# Minibinder mutations against a Planctomycetia cytidine deaminase

Target, cytidine deaminase from Planctomycetia: MSPLELIKLARATRKNAYAPYSNFFVGCALSDGNGQTATGCNIENAAFGSTICAEANALSSAVAAGLGKPKQIAIVSTTQATPCGNCRQLISELAPNAEIYLALPEGDEFNTYTINSLLPDAFNSLD

Starting binder, 63 residues: QTREEEFADNFANADEEEARYFLQYFYASGRSVEDFLARYGPEATKLMSREDLEALLYAVANQ

In silico complex, binder last:
Amino acid sequence: MSPLELIKLARATRKNAYAPYSNFFVGCALSDGNGQTATGCNIENAAFGSTICAEANALSSAVAAGLGKPKQIAIVSTTQATPCGNCRQLISELAPNAEIYLALPEGDEFNTYTINSLLPDAFNSLD
Amino acid sequence: QTREEEFADNFANADEEEARYFLQYFYASGRSVEDFLARYGPEATKLMSREDLEALLYAVANQ
């Protein structure tokens, strides 16, 4: 699947994000390279340690639907935030060789990474 | 108790790294320290000192 087609799916699911506490909305889409896709968005919780990030939501959906190992992951936010903590661990476990696209809600520009090439902390780069 | 009050209580009791991560999202949305204090400050300050809360909020905002 082309990176921009996958990013379009991530943009669509981002609109469904439940983030009433931060108002920061993230969408994620993944492809297994066999024509199967899964999507997810962030789901905040008042017990905020129970928040589910967009990547975890998409990866959980892919496993539950029986997709093959993800080969491509698109993540959409207004800051191109990289996965943090738990989501990096899930990607390392379930999709260690995936291309990861970080994109904005609009436009044709995106950056491509692997889990090993991502910056150590996405929010350190927002300052 | 409202969901916003529940959130503020949990924020005040949270692991500092998780709280800082939330604040990065909160500020990335275009919101400010003043927005946080108006919305969550009254409930959060029942569980943590206002001085400690403001120190955390400004530390993340100024990163």

The site is built mostly from target loops. One stretch runs from Pro20 to Phe24 and offers both aromatic rings and backbone hydrogen-bonding groups. Another leads through Ala46 and Ala47 to the helical Phe48. All structures and binding effects here are computed, and none of these binders has been made or tested.

## S29N and R39V

Binder Ser29, in helix 2, hydrogen-bonds to the backbone of target Ser22 and rests against Asn23. Binder Arg39, in helix 3, bonds to the backbone of target Pro20. Introduced into the starting design, S29N and R39V produce a predicted loss in binding. The mutant has no reliable placement on the target. Valine cannot make arginine's side-chain hydrogen bond, though either mutation could be responsible.

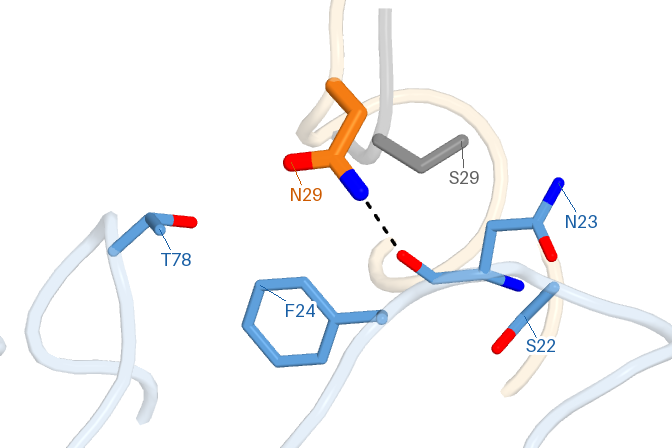
S29N, with the old side chain gray, the new one orange, and target Ser22, Asn23, Phe24 and Thr78 blue. Only one of the repeated predictions is pictured each time, with dashes for its possible hydrogen bonds; only those that persist from model to model count as bonds in the text.

## R3E

Here R3E is examined, at a helix 1 arginine that only grazes target Tyr18, Tyr21 and Ala46. Predicted binding is diminished by it, and the bound arrangement is uncertain. Such light contacts explain little, but the charge reversal may matter.

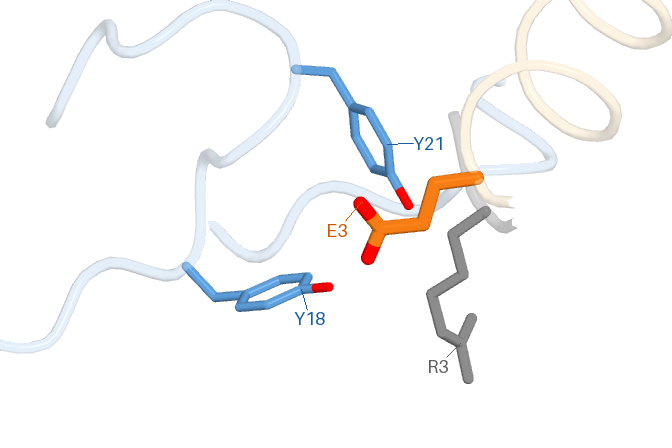
R3E laid onto the earlier design's pose, near target Tyr18 and Tyr21.

## R3Y and F11L

Binder Arg3 skims target Tyr18, Tyr21 and Ala46, while binder Phe11, also in helix 1, brushes target Phe48. For modelled binding, R3Y with F11L is detrimental. No dependable complex emerges to show which mutation carries the cost.

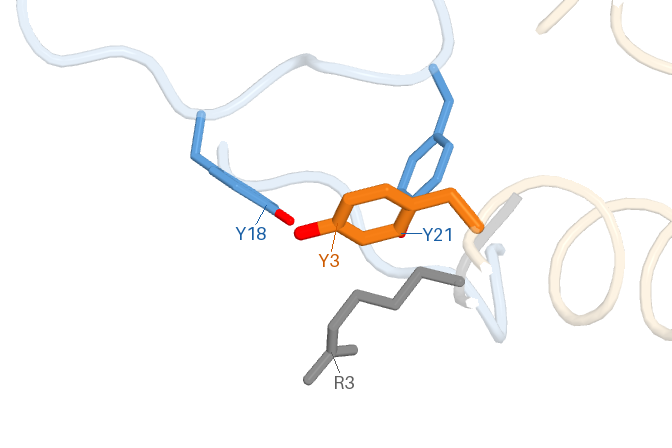
R3Y overlaid on the earlier design's pose, beside target Tyr18 and Tyr21.

## Y25R

Binder Tyr25, in helix 2, lies against target Phe24. For the Y25R mutant, the predicted affinity improves, and it becomes the running best. Arg25 keeps the Phe24 contact, so the gain involves no new partner. A flexible, positive side chain may better suit that ring and the nearby target Glu44.

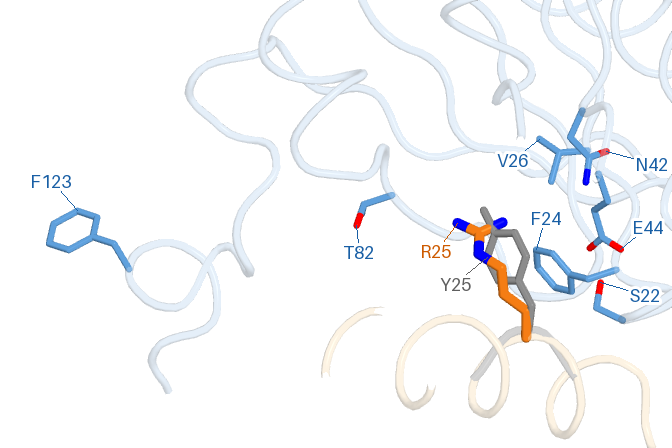
Y25R among target residues including Ser22, Phe24, Asn42 and Glu44.

## R3Q and F22Y

Binder Arg3 lightly touches target Tyr21 and Ala46, while Phe22, in binder helix 2, nestles among target Tyr21, Ser22 and Phe48. R3Q and F22Y are predicted to make the design bind far worse. Its position becomes uncertain. An added hydroxyl may be hard to accommodate among those rings, although R3Q could contribute.

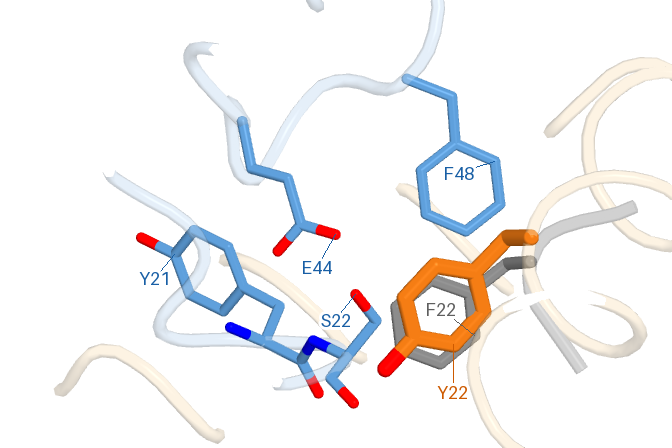
F22Y with target Tyr21, Ser22, Glu44 and Phe48.

## R25Y and S29T

Binder Arg25 leans on target Phe24, and binder Ser29 engages target Ser22 and Asn23. Binding is computed for R25Y with S29T, which hurts it greatly and leaves no trustworthy pose. The mutant amounts to the starting design plus S29T, which suggests that branched threonine fits this helical position poorly, on top of the loss of arginine.

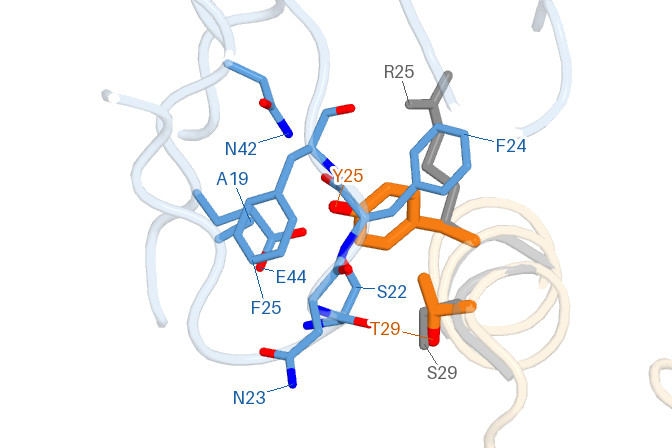
R25Y and S29T laid onto the earlier design's pose, near target Ser22, Asn23 and Phe24.

## R3P and R25Y

Binder Arg3 grazes target Tyr21 and Ala46, and binder Arg25 contacts target Phe24. Introduced into the running best, R3P and R25Y produce a large predicted loss in binding. The complex is poorly defined. Tyr25 allows a defined interface in the starting design, so proline probably adds harm, perhaps by disturbing the beginning of helix 1.

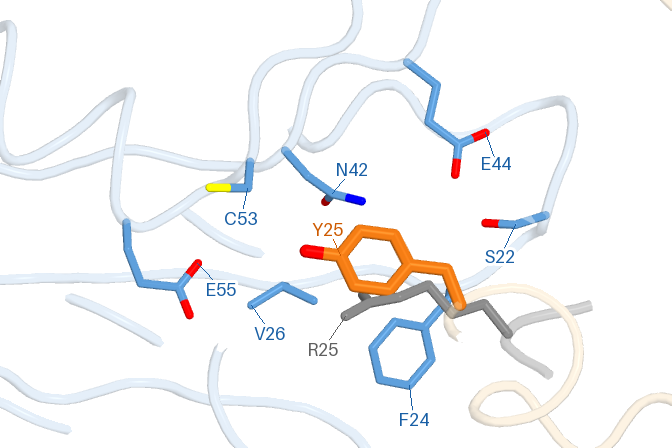
R25Y with target residues including Phe24, Asn42 and Glu44.

## E6F and F26T

Here E6F and F26T are examined. Glu6, in binder helix 1, sits against target Ala46, and Phe26, in helix 2, covers target Ser22. Predicted binding is sharply diminished, with no credible placement. A ring may be too bulky at position 6, or threonine too small at 26.

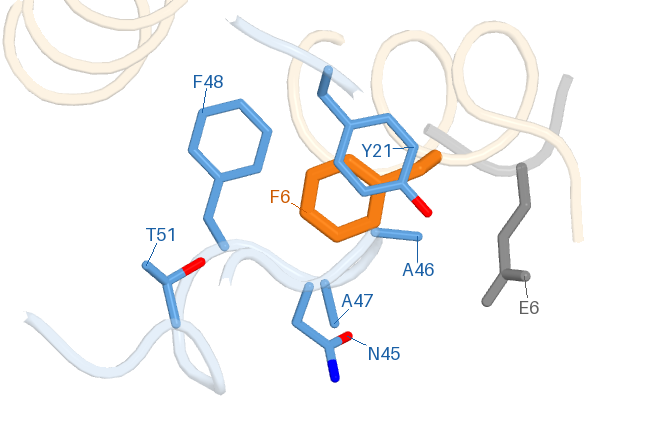
E6F overlaid on the earlier design's pose, near target Tyr21, Ala46 and Phe48.

## R3E and E6L

Binder Arg3 brushes target Tyr21 and Ala46, and binder Glu6 rests on that same alanine. For predicted binding, R3E with E6L is detrimental. Glu3 still grazes target Tyr21, and Leu6 keeps the Ala46 contact. However, binder Phe7 loses Ala46, and binder Asn10 gives up its hydrogen bond there while gaining contact with target Ala47. This looser hold may contribute, although R3E is also unfavorable alone.

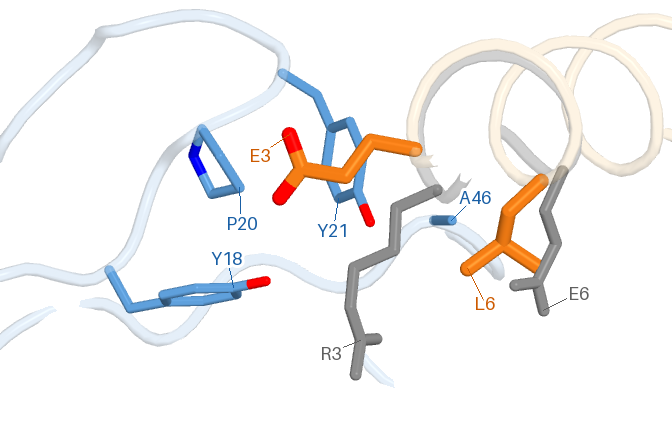
E6L and R3E with target Tyr18, Pro20, Tyr21 and Ala46.

## F7M and F22N

Binder Phe7, in helix 1, meets target Tyr21, Ala46 and Phe48, and binder Phe22 meets the same rings and target Ser22. For the F7M and F22N mutant, the expected affinity declines steeply. No reliable pose results, plausibly because removing both phenyl rings dismantles an aromatic cluster spanning the interface.

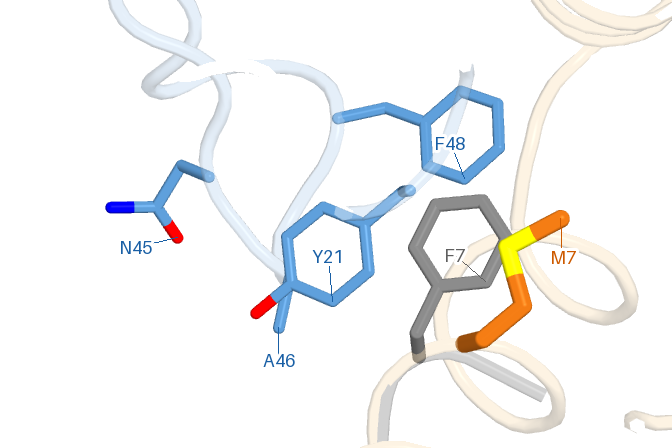
F7M laid onto the earlier design's pose, with target Tyr21, Asn45, Ala46 and Phe48.

## F22Q and Y40W

Binder Phe22 contacts target Tyr21, Ser22 and Phe48. Binder Tyr40, in helix 3, lies against target Tyr21 and hydrogen-bonds to its backbone. F22Q and Y40W make the design bind far worse in the prediction, leaving its placement unresolved. Glutamine brings a polar group into aromatic surroundings and tryptophan lacks tyrosine's hydroxyl, so either could be costly.

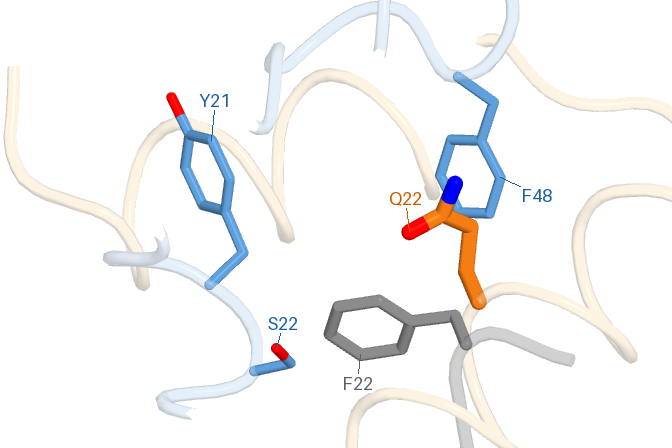
F22Q overlaid on the earlier design's pose, with target Tyr21, Ser22 and Phe48.

## A19V

Binder Ala19, in helix 2, just reaches target Phe48. Binding is modelled for A19V, which hurts it. Valine still only grazes the ring, and a new hydrogen bond from binder Arg25 to the backbone of target Thr82 does not rescue the mutant. Valine's weaker preference for helices may be a cost with no packing in return.

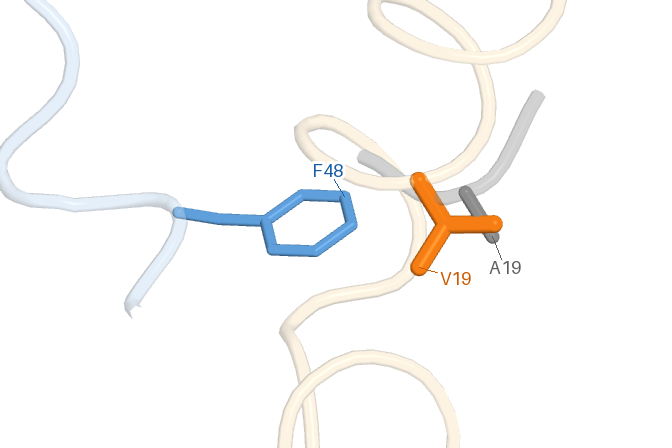
A19V beside target Phe48.

## Q24N and R31N

Binder Gln24, in helix 2, has no persistent target contact, while Arg31, in the following loop, rests on target Asn23. Introduced into the running best, Q24N and R31N produce a large predicted gain in binding, and both are carried forward with Y25R. Asn24 lies against target Phe123, and Asn31 hydrogen-bonds to the backbone of target Ser22. A short amide may anchor the loop better than a long arginine, but the credit cannot be divided between the mutations.

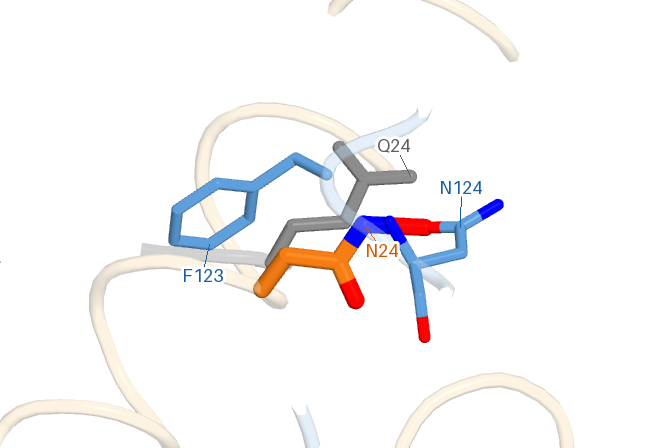
Q24N with target Phe123 and Asn124.

## N10M and N24W

Here N10M and N24W are examined. Binder Asn10, in helix 1, bonds to the backbone of target Ala46 and touches Phe48, while binder Asn24 meets target Phe123. Computed binding is greatly diminished. Met10 contacts target Ala46 and Ala47, and Trp24 contacts target Asp121 and Phe123. Binder Arg3 and Gln63 also gain contacts, while binder Phe7 loses Ala46. The extra packing may fail to repay the lost hydrogen bond, or tryptophan may itself fit poorly.

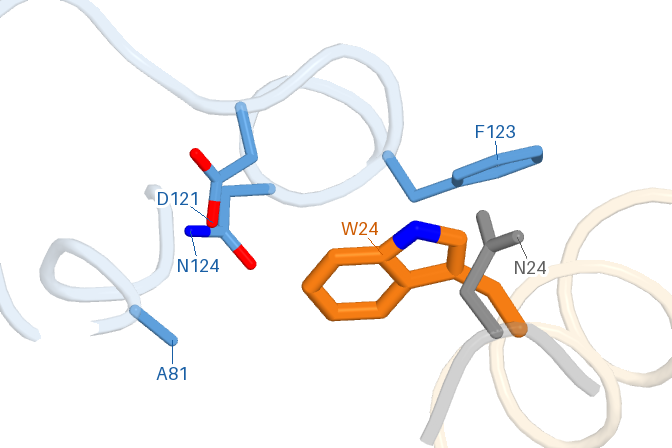
N24W with target Ala81, Asp121, Phe123 and Asn124.

## E17S and S29A

Binder Glu17, in helix 2, makes no lasting target contact, whereas Ser29 bonds to the backbone of target Ser22 and touches Asn23. For predicted binding, E17S with S29A is beneficial, and both join the running best. Ser17 also lacks a steady partner, while Ala29 fits against target Asn23 and Phe24. Alanine favors helices, and serine's bond may be dispensable with binder Asn31 holding Ser22. Removing the charge at position 17 could also help.

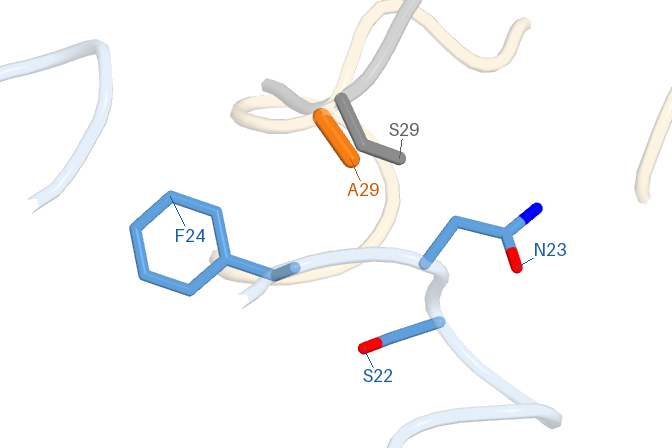
S29A with target Ser22, Asn23 and Phe24.

## R25Y and A29S

Binder Arg25 and Ala29 both touch target Phe24, and Ala29 also meets target Asn23. For the R25Y and A29S mutant, the modelled affinity declines sharply. Both new residues keep Phe24, and Tyr25 bonds to target Asn42, but Ser29 neither holds Asn23 nor regains its Ser22 bond. Among other shifts, binder Glu18 gains a bond to the backbone of target Phe48, binder Asn10 loses its Ala46 bond, and binder Tyr21 leaves target Cys84. The reversions appear to unsettle the wider interface.

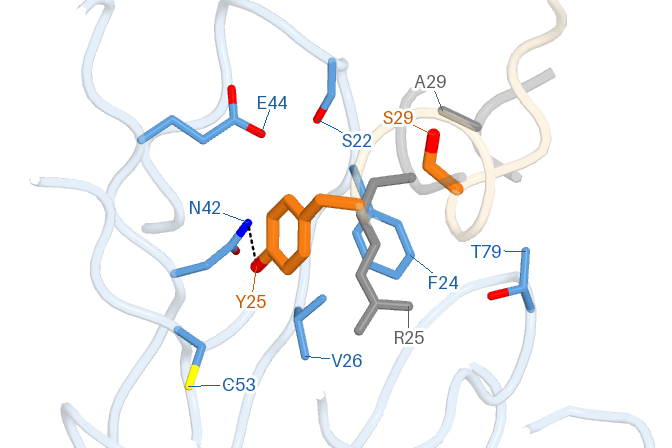
R25Y and A29S with target residues including Ser22, Phe24 and Asn42.

## E6L and F11L

In the running best, binder Glu6 rests on target Ala46 and binder Phe11 on target Phe48. E6L and F11L are expected to make the design bind worse. Both leucines keep those partners, and binder Ala14 gains Phe48. Yet binder Phe7 loses Ala46, and binder Asn10 trades its Ala46 bond and Phe48 contact for target Ala47. The same Ala46 losses in both E6L mutants implicate Leu6, though it is never tried alone.

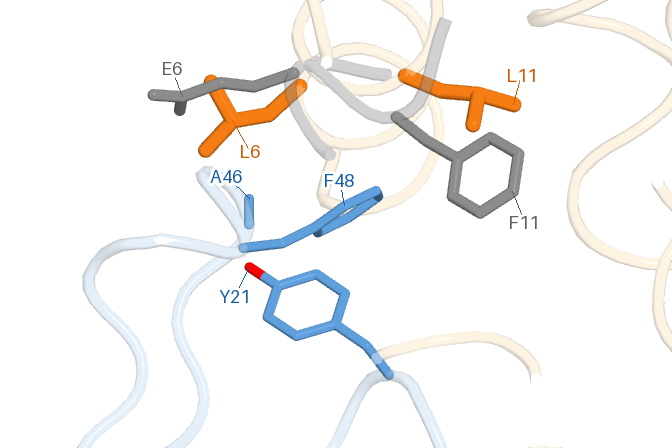
E6L and F11L with target Tyr21, Ala46 and Phe48.

## The resulting design and what the predictions favor

The best design carries E17S, Q24N, Y25R, S29A and R31N. It is predicted to bind far better than the start, with a confidently modelled interface.

Final binder: QTREEEFADNFANADESEARYFLNRFYAAGNSVEDFLARYGPEATKLMSREDLEALLYAVANQ

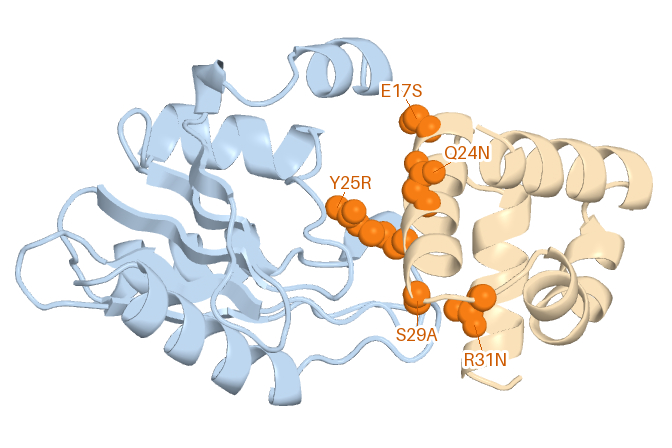
The final complex, with the target pale blue, the binder pale orange and the side chains that differ from the start as orange spheres.

The predictions favor an aromatic core, with binder Phe7 and Phe22 against target Tyr21 and Phe48, flanked by binder Phe11 and Phe26. Around it, polar side chains hold the target's backbone: binder Asn10 bonds to Ala46, Asn31 to Ser22, Arg39 to Pro20 and Tyr40 to Tyr21. Beside target Phe24, they favor arginine at binder position 25 and, with Asn31 present, a small alanine at 29. Binder Asn24 and Ser17 belong to favorable pairs, though neither has a steady contact in the final model.

The predictions argue against polar replacements for binder Phe22, larger residues at 29, valine at 19, bulky hydrophobic residues at 6, and replacing Arg3. Most of this evidence comes from paired mutations, so individual assignments are tentative. Extra contacts are no guarantee of progress: every mutant with a defined pose that loses the bond from binder Asn10 to target Ala46 is predicted to bind worse, whatever it gains elsewhere.